Side-chain changes in a nanobody against a Propionivibrio DUF3293 protein

Target, a DUF3293 domain-containing protein or one domain of it: MKTNVLDASFRATSYQVETSDGVFRLRIGEMHPEFDNFLRRLELSCWGVITAYNPGRVLREEDNAERQIRLLERIEELGWPHFPACNIADDDLWPVEPGYLLLQVREMAVCHLAAEFDQSACVCGDTGAAPRLVWI

Starting nanobody: QVKLQESGGGLVQPGGSLRLSCASSVPISSLNKMGWYRQAPGKQRELVAGIWRYIGPNYADSVKGRFTISRDDAKNTVFLQMNSLTTEDTAVYYCNAGKFEDDDIEQYWGQGTQVTVSS

A model of the two together, with the target as the first chain:
Amino acid sequence: MKTNVLDASFRATSYQVETSDGVFRLRIGEMHPEFDNFLRRLELSCWGVITAYNPGRVLREEDNAERQIRLLERIEELGWPHFPACNIADDDLWPVEPGYLLLQVREMAVCHLAAEFDQSACVCGDTGAAPRLVWI
Amino acid sequence: QVKLQESGGGLVQPGGSLRLSCASSVPISSLNKMGWYRQAPGKQRELVAGIWRYIGPNYADSVKGRFTISRDDAKNTVFLQMNSLTTEDTAVYYCNAGKFEDDDIEQYWGQGTQVTVSS
């Protein structure tokens, strides 16, 4: 469910992706020229960032780790190229949430997988455009 | 249409080695990813190793250090060198390729080759 507080929280977050070309910190609504160059070099047109952590509520670390294992298994089954990522809230009190950068995966497919793990939103983008927040 | 043909499977003893080959009907330089999956009886198909264009190889944790994926663009072939095999490696091994199409990945699969590790 979208709320003004939840929307602000997702936007007050850096989406760090750890790629073969280096580490990029992405922000919703802000172009990242070096990440865009990475996408163009690999001839990619779209991408997403997803996590299985804390689906609408904070879970124990053991439960989150198990969910993240299942997420990776699903990504590999689907055959999607991916890199490690993590969500780093501007609020230092919120724990870092590990995730994955998904390459050449359409917004609808990213959202479908995020819904499978009970997430409220995910971050998606197209080459040449800023990252956008997508509500599920 | 991309057609993939695996070869090199067979019976091998634990600790042994095998080399799988996957021949492509198109230049592999035109493909965005190639890789190997495997499926053991009663289990889901799982990634073994992959190569994405412009990116180095990646491996499942269970095979790291034992398996090596490589490509030969001149032969339009991708290889999987499998060393230090155990019975847990027994499976049908499938070649996989992907081609980026706009906002999607079109994937292609070979018929599979059986690898059996048994004493």
């Amino acid at each position: 469910m979208k709320t003004n507080v939840l929307d602000a929280s997702f936007r007050a977050t850096s989406y760090q992706v750890e790629t073969s070309d280096g580490v990029f910190r992405l922000r919703i609504g802000e172009m990242h020229p070096e990440f865009d160059n990475f996408l163009r070099r690999l001839e990619l047109s779209c991408w997403g960032v997803i996590t299985a952590y804390n689906p609408g509520r904070v879970l124990r670390e053991e439960d989150n780790a198990e969910r993240q294992i299942r997420l990776l298994e699903r990504i590999e089954e689907l055959g999607w190229p991916h890199f490690p990522a993590c969500n780093i809230a501007d609020d230092d009190l919120w724990p870092v949430e590990p995730g994955y950068l998904l390459l050449q995966v359409r917004e609808m497919a990213v959202c479908h997988l995020a819904a499978e793990f009970d997430q409220s939103a995910c971050v998606c983008g197209d080459t040449g455009a800023a990252p956008r927040l997508v509500w599920i | 249409q991309v057609k993939l043909q695996e070869s090199g499977g067979g019976l091998v003893q634990p600790g042994g080695s095998l080399r799988l080959s996957c021949a492509s009907s198109v230049p592999i330089s035109s493909l965005n990813k190639m890789g190997w999956y495997r499926q053991a009886p009663g289990k889901q198909r799982e990634l073994v190793a992959g190569i994405w264009r412009y990116i180095g190889p990646n491996y499942a944790d269970s095979v790291k250090g034992r398996f090596t994926i490589s490509r030969d663009d001149a032969k339009n072939t991708v290889f999987l060198q499998m060393n230090s095999l155990t019975t847990e490696d027994t499976a049908v091994y499938y070649c996989n390729a992907g081609k980026f199409e706009d906002d999607d990945i079109e994937q292609y699969w070979g018929q599979g080759t059986q690898v059996t590790v048994s004493s």

Numbering is sequential along each chain, with no antibody scheme. Structures and outcomes alike are computed, each effect coming from a comparison of predicted interfaces rather than from measurement.

The site includes the target's L42–C46 stretch, a helix ending at L78, the following G79–F83 segment, and Q104 and R106. The binder's CDR2 starts on target L42, E43, P81 and F83, and its CDR3 on L44–C46, P81, Q104 and R106. Its framework meets target E76. Each variant is made from the baseline, the best design so far.

The first variant is R53→G/Y54→N/I105→L. Binder R53 forms a salt bridge with target E43, Y54 rests on L42, and I105 on P81 and Q104. Compared with the start, it shows a predicted gain in affinity and becomes the baseline. The pose shifts: G53 has no steady partner, N54 hydrogen-bonds to the target's L42 backbone, and L105 lies against G79. Smaller CDR2 side chains may let the binder settle differently, but the changes' contributions cannot be separated here.

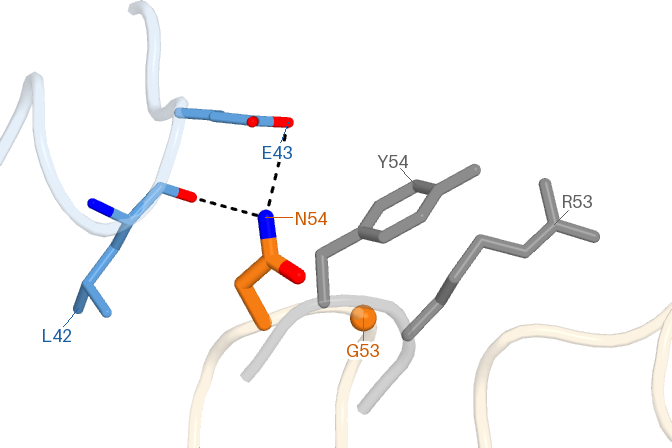
Y54→N and R53→G near target L42 and E43, the old binder overlaid on the new pose, with old side chains gray, new ones orange and target residues blue. Each close-up shows one of several predicted models, with close polar atoms joined by dashes; the description keeps to bonds found in a majority of the models.

Next is F100→V/D103→G/L105→R. Binder F100 contacts target W80, P81 and Q104, and L105 contacts G79. D103 hydrogen-bonds to W80, Q104 and R106, also pairing with R106's charge. On this prediction, binding would be far weaker, so the baseline stays. No reliable placement emerges; losing nonpolar bulk and a salt bridge together may explain it.

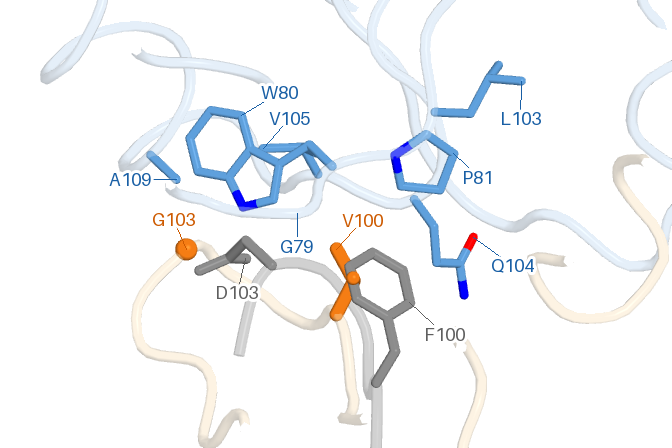
D103→G and F100→V with target W80, P81 and Q104.

F100→N/D102→Y/D103→V changes binder F100 and D103 again, along with D102, which hydrogen-bonds to target Q104 and touches R106. By the model's reckoning, this is a weaker binder, and it is dropped. In a shifted pose, N100 has no lasting contact, Y102 meets target C46 and R106, and V103 meets W80, P81, Q104 and V105. The new packing perhaps cannot repay the lost ring and salt bridge.

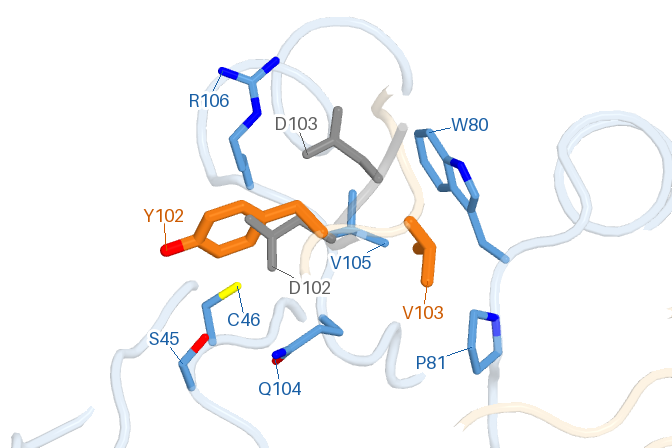
D103→V and D102→Y with target C46, W80, Q104 and R106.

D102→H alone replaces the binder aspartate beside target Q104 and R106. This variant is predicted to bind more strongly and becomes the baseline. H102 only grazes target S45 and Q104, so its own contacts do not explain the gain. The benefit may be indirect: binder E101 gains a backbone hydrogen bond to target Q104, and Y37 now packs against E76.

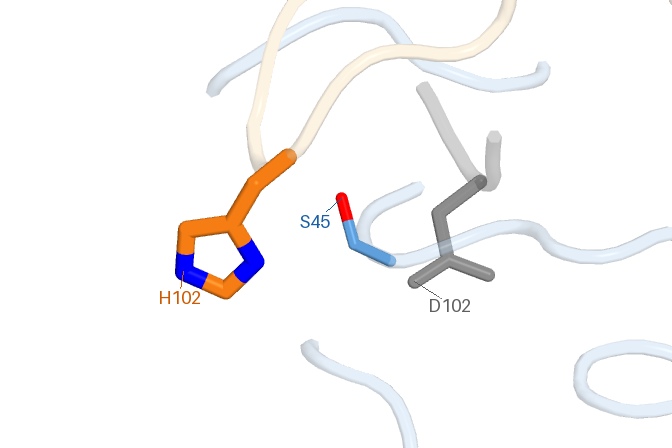
D102→H near target S45, the old binder overlaid on the new pose.

K33→E/N58→D/F100→R puts acids at two binder positions and a base at another. K33 hydrogen-bonds to the target's G79 backbone and touches P81, N58 brushes F83, and F100 lies on L44, P81 and Q104. Against the baseline, the variant shows a large predicted loss of affinity and is discarded. Its position on the target is uncertain. Glutamate cannot donate lysine's hydrogen bond, and arginine probably suits the largely nonpolar patch poorly.

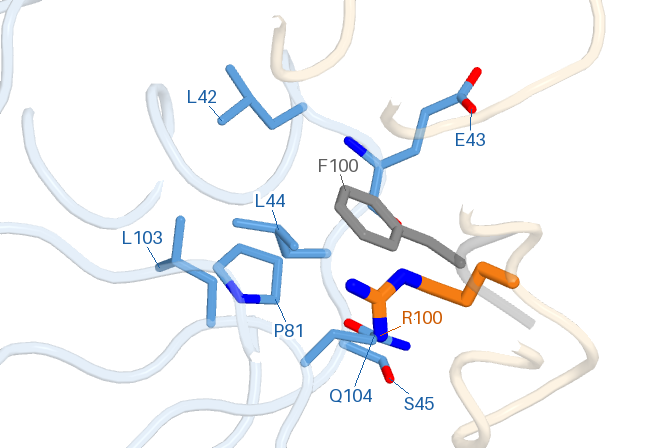
F100→R near target L44, P81 and Q104, the variant overlaid on the earlier pose.

In N32→D/I55→L/E101→D, binder N32 starts with a hydrogen bond to target E43, I55 packs against D21, L42 and F83, and E101's backbone bonds to Q104. These changes would make binding far weaker in the model, and none is kept. No dependable complex results. An acid facing target E43 is one suspect, though any of the changes could contribute.

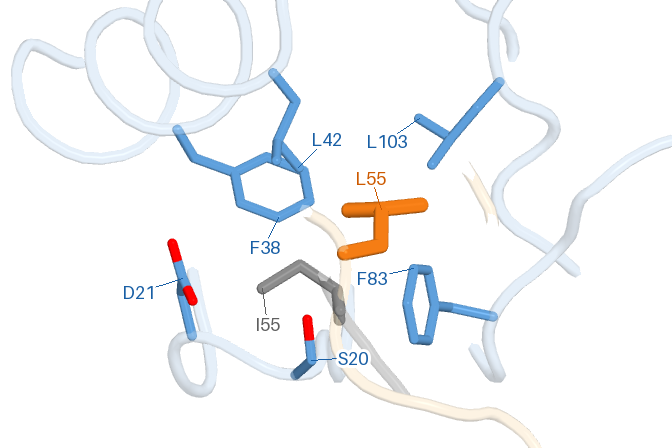
I55→L among target D21, F38, L42 and F83.

E101→Q/D103→L/D104→S removes acids from CDR3. Binder E101 and D104 bond through their backbones to target Q104. D103 now hydrogen-bonds to S45 and R106 and sits near the like-charged D126. The model rates this a far weaker binder, leaving the baseline unchanged. It finds no convincing pose, possibly because the side chains help shape the loop for its backbone bonds.

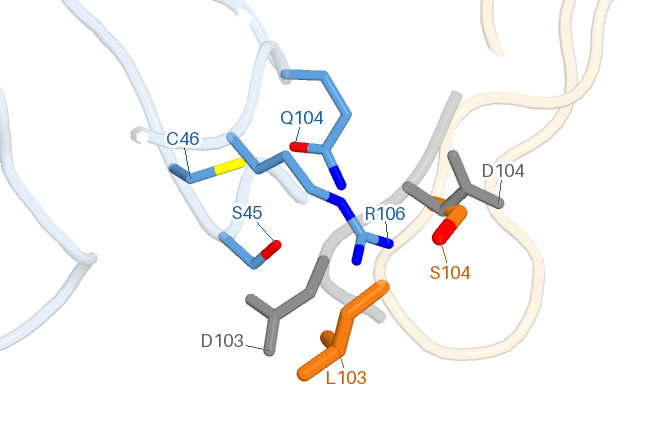
D103→L and D104→S near target S45, Q104 and R106, the variant overlaid on the earlier pose.

W52→H/G53→W/N54→Y rebuilds CDR2, where binder W52 covers target P81, H82 and F83, and G53 and N54 skim L42. This binder is expected to bind much more weakly and is set aside. Its placement is unresolved. Histidine offers less surface than tryptophan, and the added rings may crowd the loop.

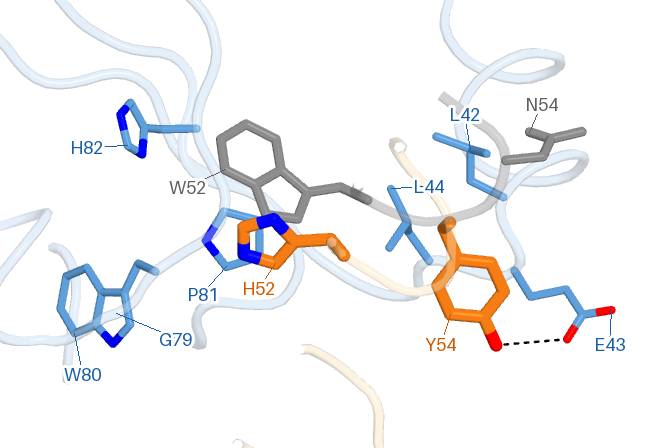
W52→H and N54→Y with target L42, P81 and H82.

F100→L alone alters the binder's contact with target L44, P81 and Q104. Relative to the baseline, it shows a large computed loss of affinity, so F100 stays. The model cannot place the variant with confidence. Leucine is also hydrophobic, which suggests that the ring's size or flat shape matters.

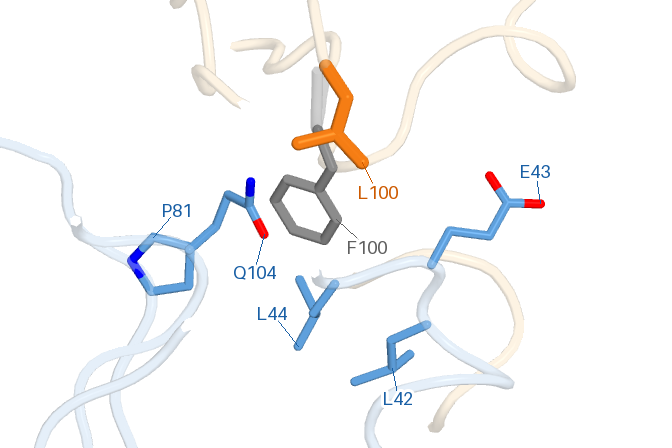
F100→L with target L44, P81 and Q104.

L105→I restores the binder's starting residue where leucine now touches target P81 and Q104. On this prediction, binding would be far weaker, and L105 is retained. Isoleucine touches the same residues, so the contacts do not explain the drop. Its branching close to the backbone may constrain CDR3 differently.

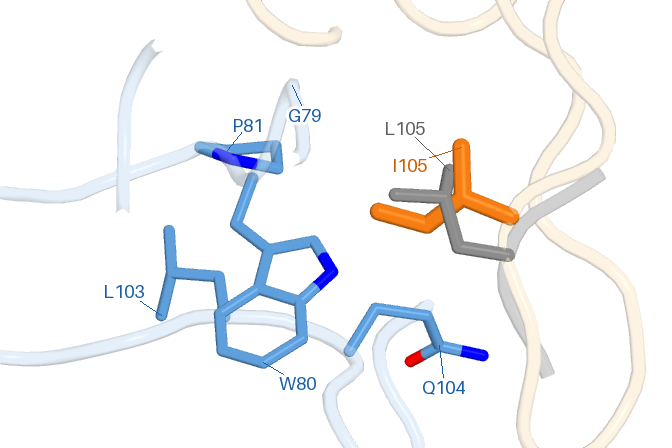
L105→I with target P81 and Q104.

N32→D by itself changes the binder amide that hydrogen-bonds to target E43. By the model's reckoning, the variant is a far weaker binder, and it is not kept. D32 has no stable contact, the pose moves, and binder E101 loses its bond to target Q104. Aspartate lacks the amide's hydrogen-bond donor and probably repels E43.

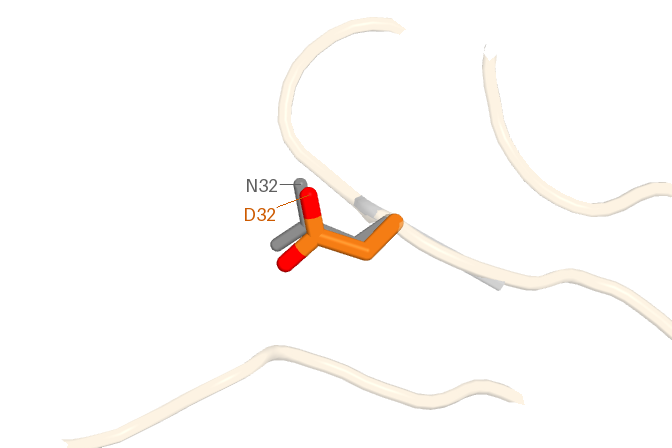
N32→D, the old binder overlaid on the new pose, with no target residue close enough to draw.

G53→D/N54→Q/L105→P changes the binder's light contacts with target L42 and its packing on P81 and Q104. The variant is predicted to bind much more weakly, and the baseline holds. No trustworthy arrangement appears. Proline may distort CDR3, or the added acid may sit badly near target E43.

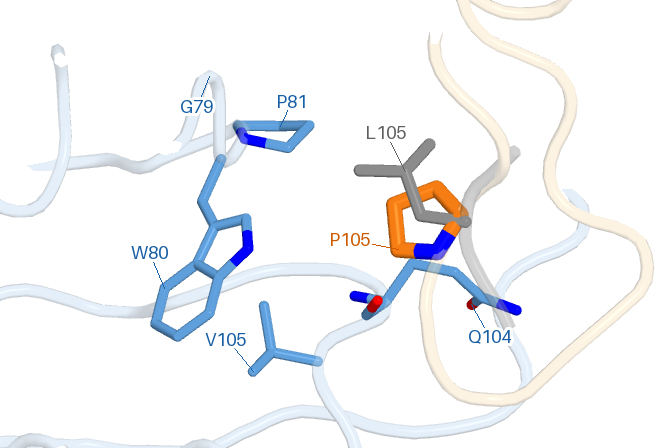
L105→P near target P81 and Q104, the variant overlaid on the earlier pose.

N58→R lengthens a binder side chain that only brushes target F83. The variant shows a large modelled loss of affinity against the baseline and is dropped. With no well-defined complex, the cause is unclear, though a long, charged side chain may not fit beside that ring.

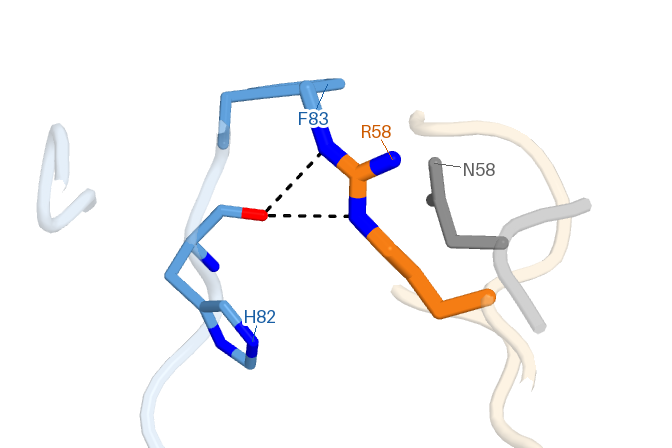
N58→R beside target H82 and F83.

N32→D/K33→R/F100→L alters the binder's hydrogen bonds to target E43 and G79 and its packing around L44 and P81. Binding would be far weaker on this prediction, so the baseline remains. The pose is undetermined. N32→D and F100→L each do harm alone, so little can be inferred about K33→R.

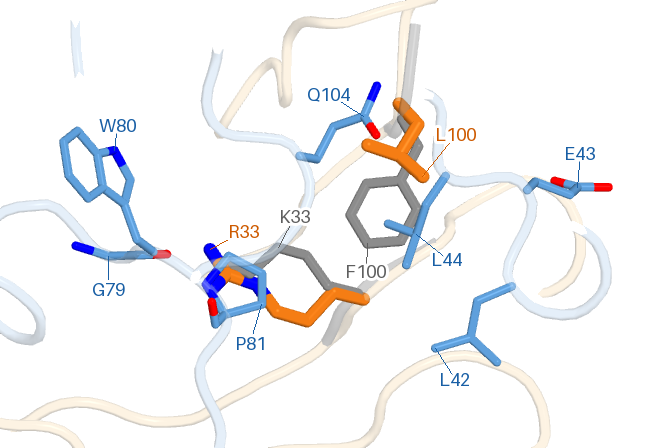
F100→L and K33→R near target L44, G79 and P81, the variant overlaid on the earlier pose.

Next is N54→G/H102→D/D103→R. Binder N54 lightly touches target L42, and H102 touches S45 and Q104. D103 hydrogen-bonds to S45 and R106, close to D126. The model rates this a stronger binder, and it becomes the baseline. G54 has no steady contact, D102 grazes target S45, and R103 packs on S45 and C46 while keeping a backbone bond to S45. Binder I55 also reaches target F38. Relieving repulsion from D126 may help, but no change is isolated. The return of D102 suggests that histidine's earlier advantage is dispensable in this setting.

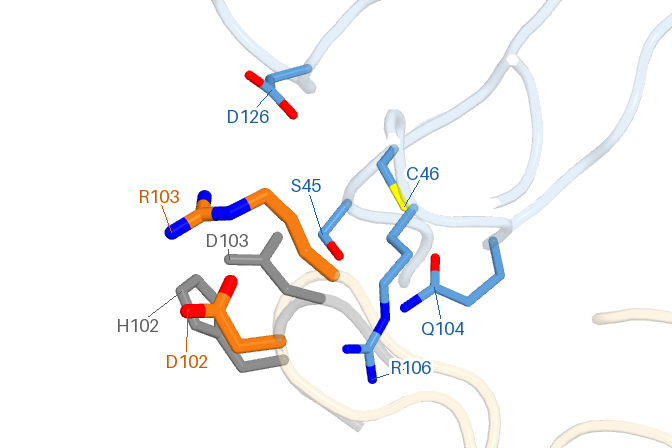
D103→R and H102→D with target S45, C46 and D126.

N32→S shortens the binder's hydrogen-bond partner for target E43. This variant is expected to bind much more weakly, so N32 stays. S32 makes no consistent contact, and binder L47 loses its backbone bond to target E76. Since neutral serine also fares badly, the amide's reach and hydrogen bond probably matter beyond avoiding a negative charge.

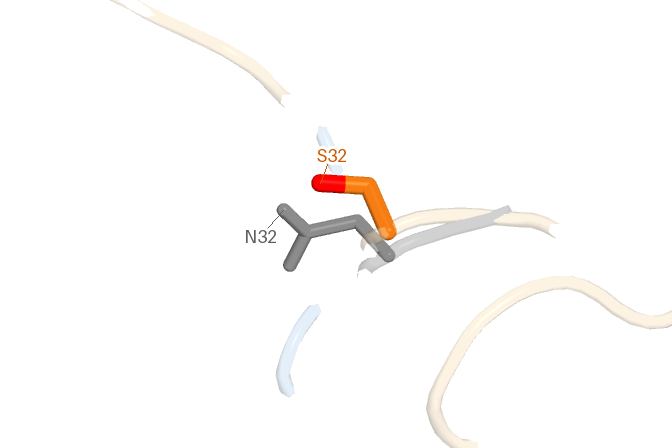
N32→S, the old binder overlaid on the new pose, with no target residue close enough to draw.

D104→N neutralizes a binder residue with a salt bridge to target R106 and a backbone bond to Q104. It shows essentially no change in predicted affinity, and the baseline is kept. N104 retains the backbone bond without the salt bridge, suggesting that this charge pair adds little.

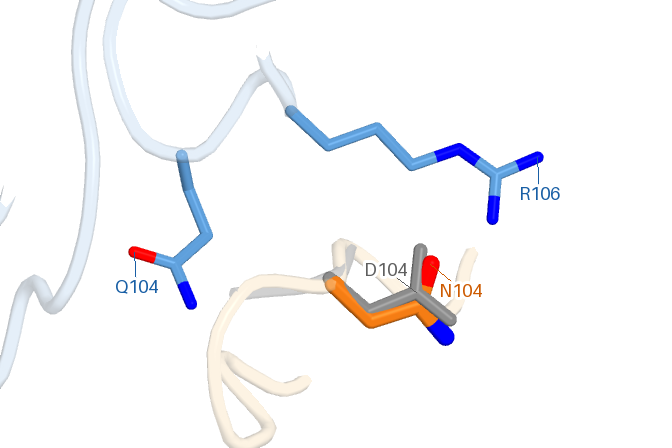
D104→N with target Q104 and R106.

The best design carries R53→G/Y54→G/D103→R/I105→L. Its modelled interface is confident, and it is predicted to bind far more strongly than the start.

Final nanobody: QVKLQESGGGLVQPGGSLRLSCASSVPISSLNKMGWYRQAPGKQRELVAGIWGGIGPNYADSVKGRFTISRDDAKNTVFLQMNSLTTEDTAVYYCNAGKFEDRDLEQYWGQGTQVTVSS

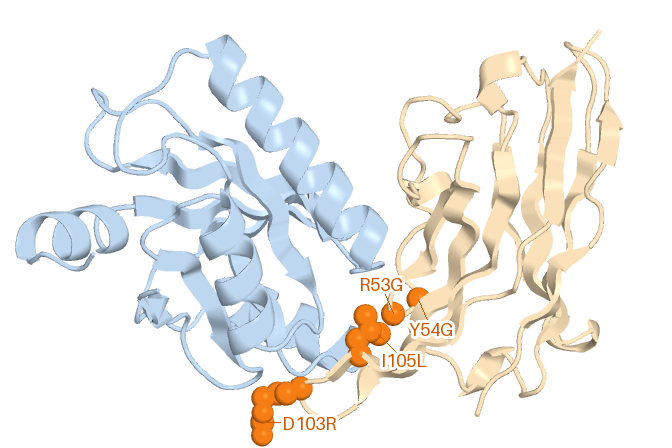
The final complex, target pale blue and binder pale orange, with side chains that differ from the start as orange spheres.

The predictions favor a binder that covers this target's nonpolar patches with closely fitting side chains. Single changes support phenylalanine at binder 100, against target L44 and Q104, leucine at 105, against P81, and asparagine at 32, bonding to E43. Binder W52 and I55 cover the surface around target L42, P81 and F83, though neither is tested alone.

Hydrogen bonds complete the modelled interface. Binder K33, R45 and Q107 reach the target's backbone at G79, E77 and L78, while the CDR3 backbone bonds to S45 and Q104. Glycines at binder 53 and 54 and arginine at 103 are favored only as parts of combined changes, and 104 accepts aspartate or asparagine.

The predictions argue against aspartate or serine at binder 32, arginine at 58, leucine at 100 and isoleucine at 105. Even conservative swaps can be costly there, whereas the salt bridges to target E43 and R106 appear expendable.